A Nanobody Against Archaeal Rpo11, Mutation by Mutation

Target, the DNA-directed RNA polymerase subunit Rpo11 from a Micrarchaeota archaeon: MRINIISNRAKQMEFSLEGEGHLFAQLLVSKLLEDKDVEVAQYTIDHPLTGLPTFFLKTKSKKPVDALKKAVDSLKRDINSLAKAFK
Starting binder, a nanobody numbered sequentially along its chain: QVQLVESGGGLVQAGGSLRLSCAASGYTSNILGMGWFRQAPGKEREGVAAMLFVNNEPLYADSVKGRFTISRDKGKNTVYLQMDSLKPEDTATYYCAAVELGPSGRFVKHWGQGTQVTVSS

The two are predicted to dock like this:
Amino acid sequence: MRINIISNRAKQMEFSLEGEGHLFAQLLVSKLLEDKDVEVAQYTIDHPLTGLPTFFLKTKSKKPVDALKKAVDSLKRDINSLAKAFK
Amino acid sequence: QVQLVESGGGLVQAGGSLRLSCAASGYTSNILGMGWFRQAPGKEREGVAAMLFVNNEPLYADSVKGRFTISRDKGKNTVYLQMDSLKPEDTATYYCAAVELGPSGRFVKHWGQGTQVTVSS
Repeated sequence: MRINIISNRAKQMEFSLEGEGHLFAQLLVSKLLEDKDVEVAQYTIDHPLTGLPTFFLKTKSKKPVDALKKAVDSLKRDINSLAKAFK
Repeated sequence: QVQLVESGGGLVQAGGSLRLSCAASGYTSNILGMGWFRQAPGKEREGVAAMLFVNNEPLYADSVKGRFTISRDKGKNTVYLQMDSLKPEDTATYYCAAVELGPSGRFVKHWGQGTQVTVSS
């Protein structure tokens, strides 16, 4: 997973993910929205075959990058739990 | 409800190969991964191989690494288990499993009916 920052402002951020598709993007948005400080989290893929998931993230008080780090860590934990369900 | 249909089991001599398939149908949009378990009589059910759909990561039990290969059809909830260099100890009922994200946000595991693999010496 590689994060490309498109814009990073005090309370909003746009970024894209390389190497990830709709399923990962849907889960990341879900994790971001669990944070009560996250006001908006959404993504789009502009081109169905070649486009990257591009995210818009808006927070109420904390830096968007801090909300993103927390959500990514939580998602990694969930992927580890998924792997254990197959042991 | 997710429904899982296995096929490809059978009888094979040691050193031979089999290919199992598992197709998921029904409400499949929340499937996060699919894989295979096996259970021999008198033994505990054990994980064999899985494909995590979130990041396309294959997983293998140590006992099958290098001999078994899991793969997925692009754009489908179908997984295959290629079983090469089969040994008598691989004899078991093989069960397909799928893990989905349930309505509560918790993982829900679904099972197939199982297919018998018998490896003769």

No laboratory measurement stands behind these notes: the structures are computed, and each effect is called from the interface score of a structure prediction model.

Step 1. Two mutations in the binder's CDR3 are made together in the starting design, which is the first incumbent: L to R at position 101 and F to Q at position 107. The pair is predicted to strengthen binding. In the starting design, L101 has no lasting contact with the target, while F107 packs against the target's S81 and L82. Afterwards R101 lies against the target's L27 and hydrogen-bonds to S30, and Q107 keeps its contact with L82 while its side chain hydrogen-bonds to the backbone of D78. A likely reason is that polar side chains can use the hydrogen-bonding groups at this edge of the site, which leucine and phenylalanine cannot. The two changes are not separated, so neither earns the credit alone. Both are carried forward in the new incumbent.

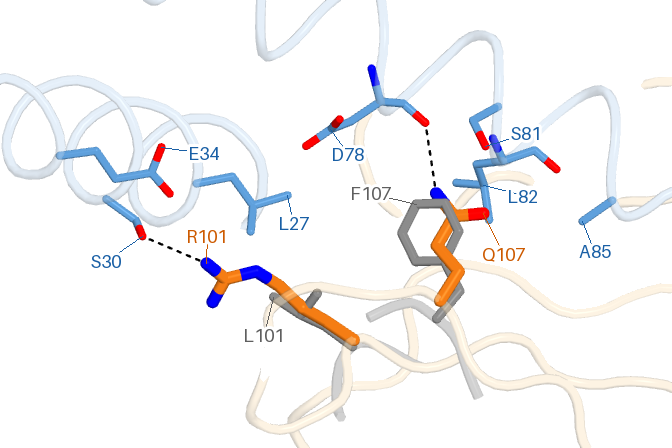
L101R and F107Q in the binder, old side chains gray and new ones orange, with target residues including L27, S30, D78 and L82 in blue. Only one of the repeated predictions is pictured each time, with dashes for its possible hydrogen bonds; the text follows the consensus of the predictions, so the two can differ.

Step 2. The mutation is G to R at position 33, in CDR1. It is predicted to weaken binding severely against the incumbent. G33 has no side chain and only grazes the target's F86. With arginine there, the model no longer settles on a trustworthy pose, so no new contacts can be read. Arginine is both long and charged, and probably fits poorly where a bare glycine sits beside an aromatic ring. The incumbent stays as it was.

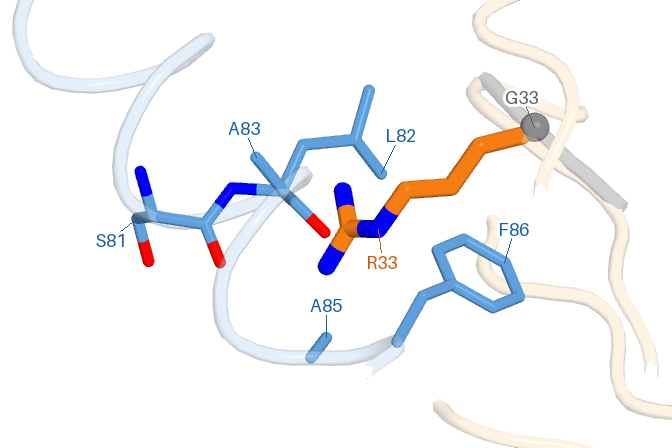
G33R laid onto the earlier design's pose, with target residues S81, L82, A83, A85 and F86.

Step 3. Back in CDR3, E becomes P at position 100, next door to R101. Binding is predicted to strengthen, and the mutation joins the incumbent. The contacts do not explain why: neither E100 nor P100 holds on to any target residue, and the one recorded change nearby is a loss, as the binder's K109 gives up its packing against the target's A85. The benefit may be indirect, since proline is more rigid than glutamate and could steady the loop, but nothing in the contacts confirms this.

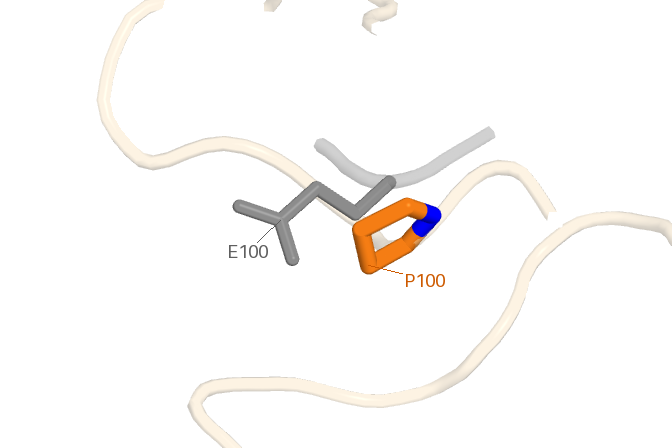
E100P in the binder, with no target residue close enough to be drawn.

Step 4. Two mutations arrive together: I to V at position 31 in CDR1, and V to D at position 99 in CDR3. Together they are predicted to weaken binding severely, and the incumbent is kept. I31 makes only slight contact with the target's L23, whereas V99 packs against L82 and F86. The model offers no reliable pose for the double mutant. Placing a negative charge against two hydrophobic target residues is a plausible cause, though the pair was not split and the blame cannot be assigned.

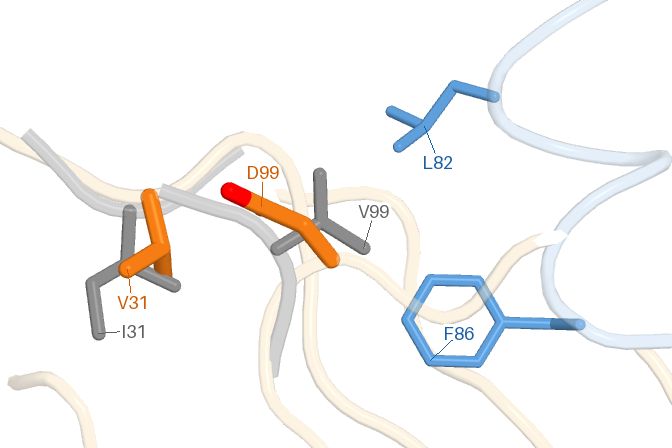
I31V and V99D laid onto the earlier design's pose, with target residues L82 and F86.

Step 5. N to Y at position 30, in CDR1, is paired with L to H at position 59, in CDR2. The pair is predicted to weaken binding, plainly but not drastically, so neither mutation is kept. N30 packs against the target's L23 and hydrogen-bonds to Q26; Y30 keeps both interactions and adds packing on Q26. The losses lie in CDR2. L59 packs against the target's A83, but H59 only brushes it, and the binder's L52 lets go of F86. Histidine is more polar than leucine, which may suit the alanine surface less well, but the two mutations remain untested apart.

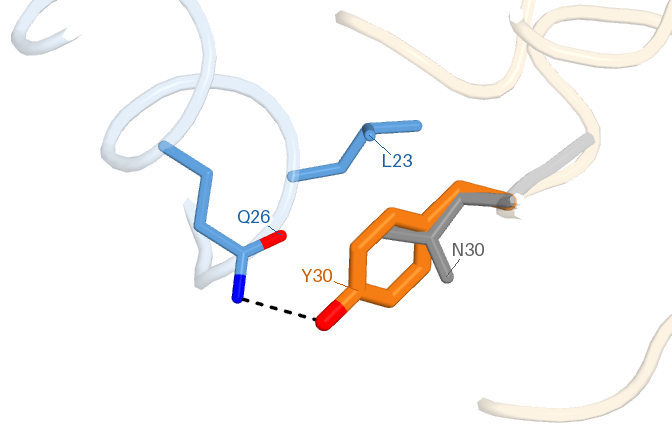
N30Y in the binder, with target residues L23 and Q26.

Step 6. At position 52, in CDR2, L is changed to S. This single mutation is predicted to weaken binding severely, and the incumbent stands. L52 reaches three target residues at once: L82, A83 and F86. The serine variant yields no pose worth reading. Serine is small and polar, so it probably cannot replace the hydrophobic surface that leucine offers to these three.

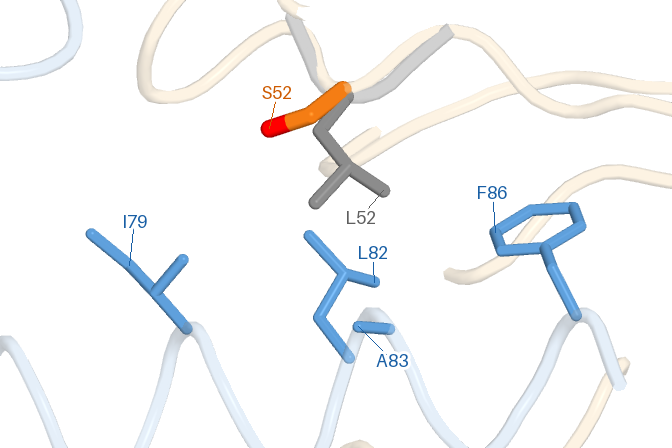
L52S laid onto the earlier design's pose, with target residues I79, L82, A83 and F86.

Step 7. Position 52 is changed again, now from L to F, along with N to Q at position 30. A severe weakening of binding is predicted for the pair, and the incumbent does not change. Here too the predicted pose is too uncertain to show what replaces L52's packing on L82, A83 and F86, or N30's contacts with L23 and Q26. Phenylalanine is hydrophobic like leucine, but bulkier and flat, so shape may matter here as well as greasiness. Because the glutamine came along, that reading stays tentative.

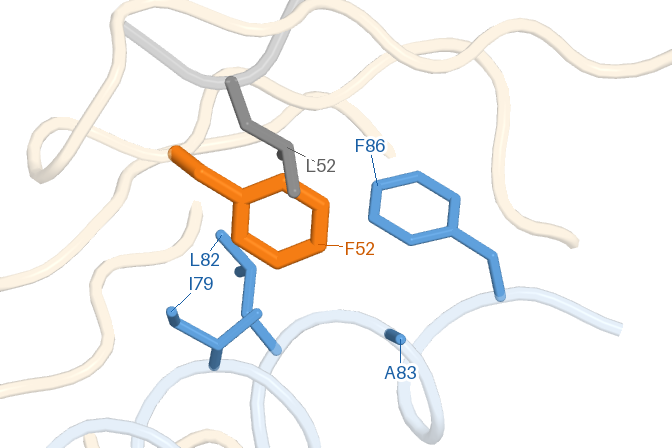
L52F in the binder, with target residues I79, L82, A83 and F86.

Step 8. Next door in CDR2, F becomes Y at position 53. Binding is predicted to weaken severely, and the mutation is dropped. The change adds just one hydroxyl group to the ring, and F53 has only a glancing contact with the target's L23. The variant has no dependable pose. The added polarity may be unwelcome near a leucine, yet so slight a contact does not account for so large a drop.

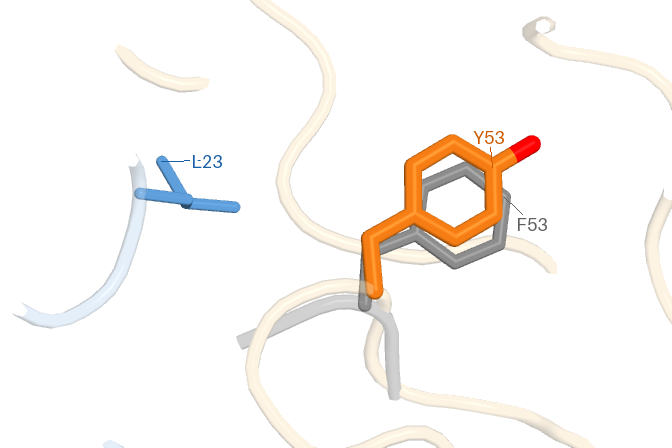
F53Y laid onto the earlier design's pose, with target residue L23.

Step 9. G to A at position 35, at the end of CDR1, adds a single methyl group. Even so, it is predicted to weaken binding severely, and the incumbent is retained. G35 lightly touches the target's F86, and the alanine variant gives no pose that can be trusted. There may be no room for even a small side chain here, but the contacts alone cannot show whether the trouble lies at the target or within the nanobody.

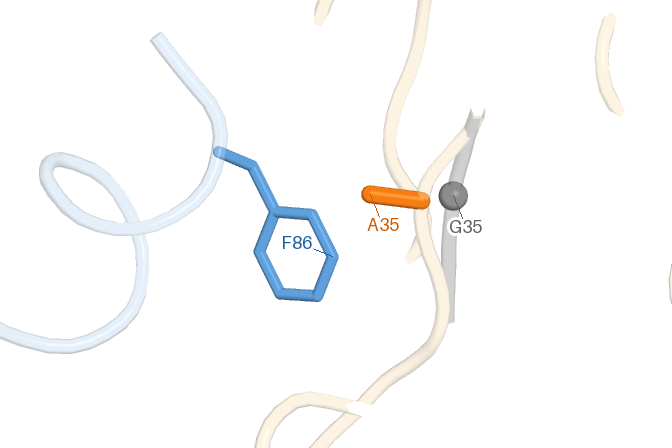
G35A laid onto the earlier design's pose, with target residue F86.

Step 10. Two CDR2 positions change together: A to N at position 50 and L to Y at position 59. The combination is predicted to weaken binding severely, so the incumbent holds. A50 packs against the target's F86, and L59 against A83. The new contacts cannot be read, because the model is not confident of any arrangement. Both replacements are larger and more polar than the originals, a likely mismatch with these hydrophobic neighbors, though which one does the harm is unknown.

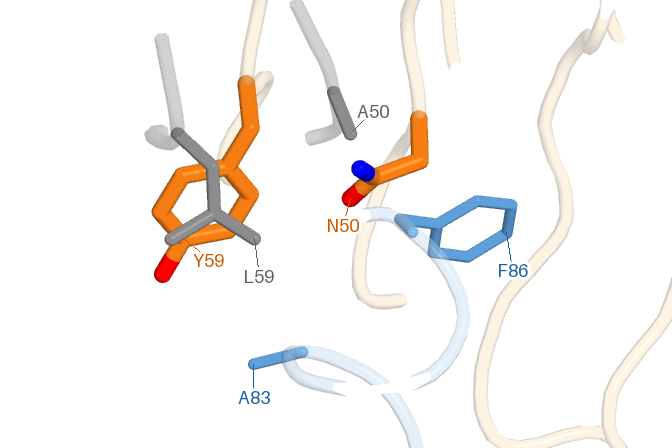
A50N and L59Y in the binder, with target residues A83 and F86.

Step 11. N to G at position 30 strips away the side chain altogether. Predicted binding stays about the same, and the incumbent is left unchanged. The packing on the target's L23 and the hydrogen bond to Q26 both vanish, and G30 has no lasting contact. In exchange, the binder's R101 gains a hydrogen bond to Q26, which may make up for part of the loss.

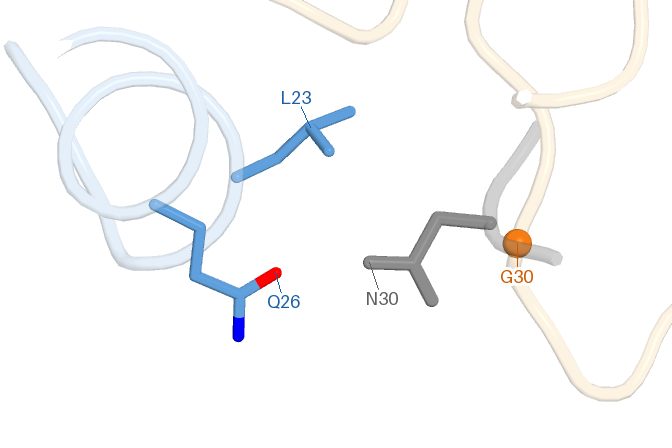
N30G in the binder, with target residues L23 and Q26.

Step 12. In CDR2, P is replaced by L at position 58. The mutation is predicted to strengthen binding, and it is carried forward into a new incumbent. Neither P58 nor L58 makes a lasting contact with the target, so the interface offers no explanation. An indirect effect on the neighboring CDR2 residues is possible, but it is not visible in the contacts.

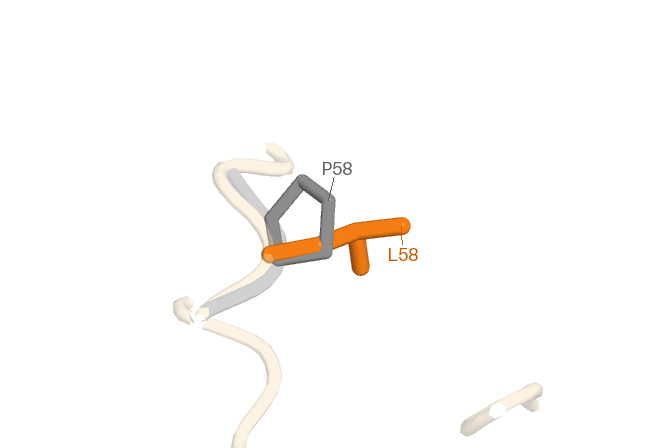
P58L in the binder, with no target residue close enough to be drawn.

Step 13. V to A at position 54, also in CDR2, is a trim from one hydrophobic side chain to a smaller one. It is predicted to weaken binding severely, and the incumbent keeps its valine. V54 packs against the target's F24, L27 and I79, touching both helical stretches of the site. No believable pose emerges for the alanine version. Alanine probably has too little surface to fill the space between these residues.

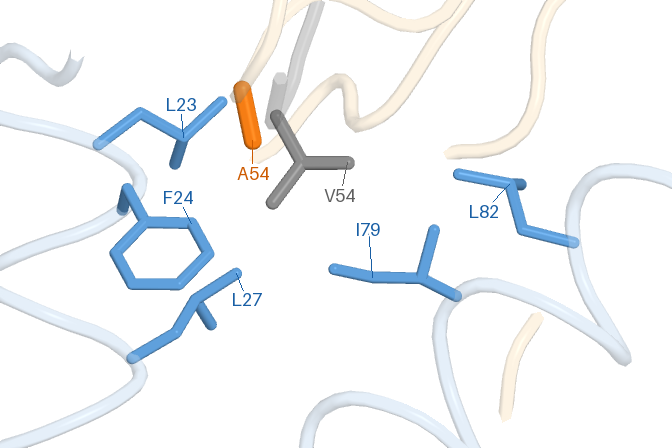
V54A laid onto the earlier design's pose, with target residues L23, F24, L27, I79 and L82.

Step 14. Position 99 in CDR3 returns, this time with V changed to I. Despite the close likeness of the two side chains, the mutation is predicted to weaken binding severely, and it is not adopted. V99 packs against the target's L82 and F86, while the isoleucine variant has no well-defined pose. Isoleucine is just as hydrophobic but one carbon larger, so the space may be too tight for it.

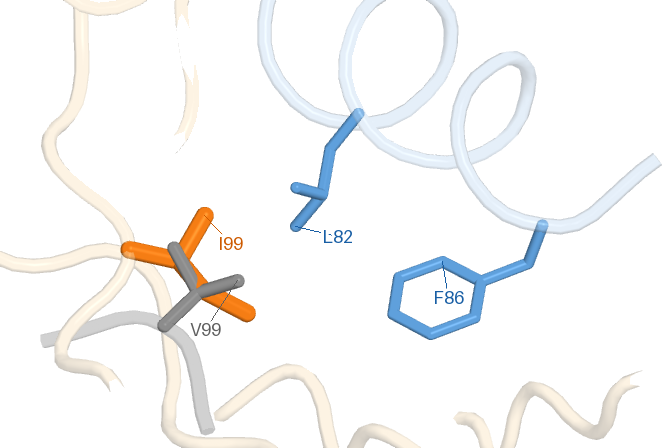
V99I in the binder, with target residues L82 and F86.

Step 15. Two CDR1 neighbors are mutated together, L to R at position 32 and G to A at position 33. Predicted binding is severely weakened, and the incumbent remains. L32 packs against the target's L23 and L82, and G33 grazes F86. With both changed, the model cannot place the binder with confidence. A positive charge set against two leucines is a poor match and may be the cause, but the added methyl at position 33 could contribute too.

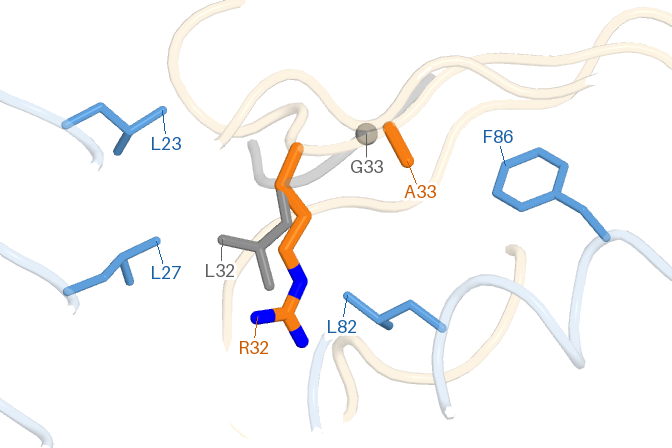
L32R and G33A in the binder, with target residues L23, L27, L82 and F86.

Step 16. Position 33 is tested alone once more, now from G to M. The mutation is predicted to weaken binding severely, so the incumbent is unchanged. M33 itself gains only a faint contact with the target's L82. Around it, L59 picks up packing on F86, but L52 and V99 both lose theirs, and Q107 loses its hydrogen bond to the backbone of D78. Methionine is uncharged, so bulk alone may be enough to disturb this spot.

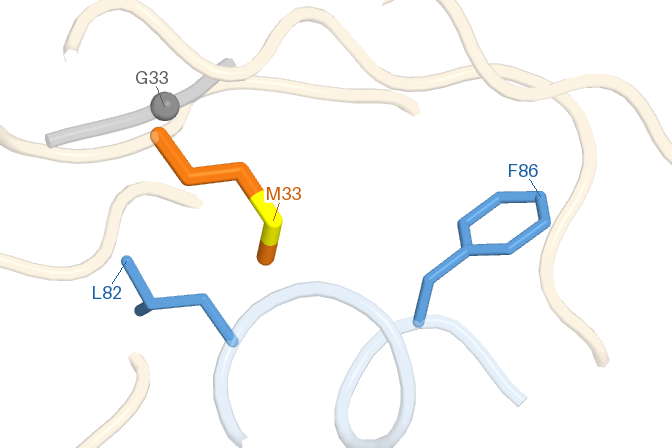
G33M in the binder, with target residues L82 and F86.

The best design overall is the incumbent set in step 12, which carries R101, Q107, P100 and L58. It is predicted to bind far more strongly than the starting design.

Final binder: QVQLVESGGGLVQAGGSLRLSCAASGYTSNILGMGWFRQAPGKEREGVAAMLFVNNELLYADSVKGRFTISRDKGKNTVYLQMDSLKPEDTATYYCAAVPRGPSGRQVKHWGQGTQVTVSS

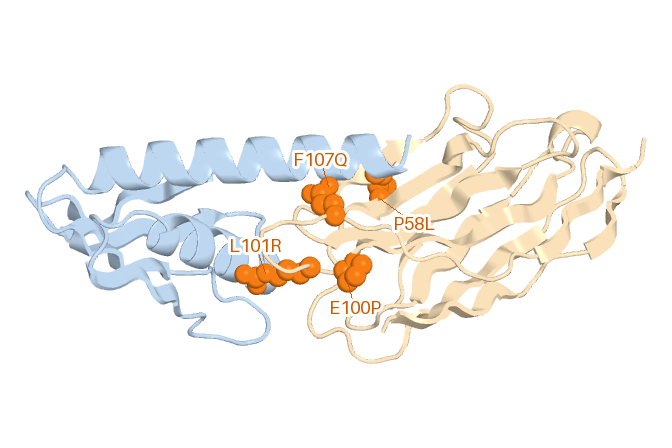
The whole final complex, target pale blue and binder pale orange, with the side chains that differ from the start as orange spheres.

What does this target want from a binder? The predictions favor a compact hydrophobic core set against L23, F24, L27, I79, L82, A83 and F86 of the target. On the binder, L52, V54 and V99 carry much of it. Position 52 favors leucine over serine, and probably over phenylalanine; position 54 wants more bulk than alanine; position 99 favors valine over the slightly larger isoleucine. L32, A50 and L59 belong to the same core and are best left hydrophobic, although they were only ever changed in pairs. F37 also packs on F86 but was never varied.

Glycine is favored at position 33, where arginine and methionine each fail alone, and at position 35, where even alanine does. F53 is best kept, for reasons the contacts do not show. Position 30 is more forgiving, since glycine does about as well there as asparagine.

At the rim, polar side chains that can hydrogen-bond are favored: R101 toward S30 and Q107 toward the backbone of D78, though their benefit was seen only jointly. K109, never varied, hydrogen-bonds to the backbone of A85. P100 and L58 help without touching the target, a reminder that contacts do not tell the whole story. Above all, the predictions advise against putting charge, polarity or extra bulk into the tightly packed center.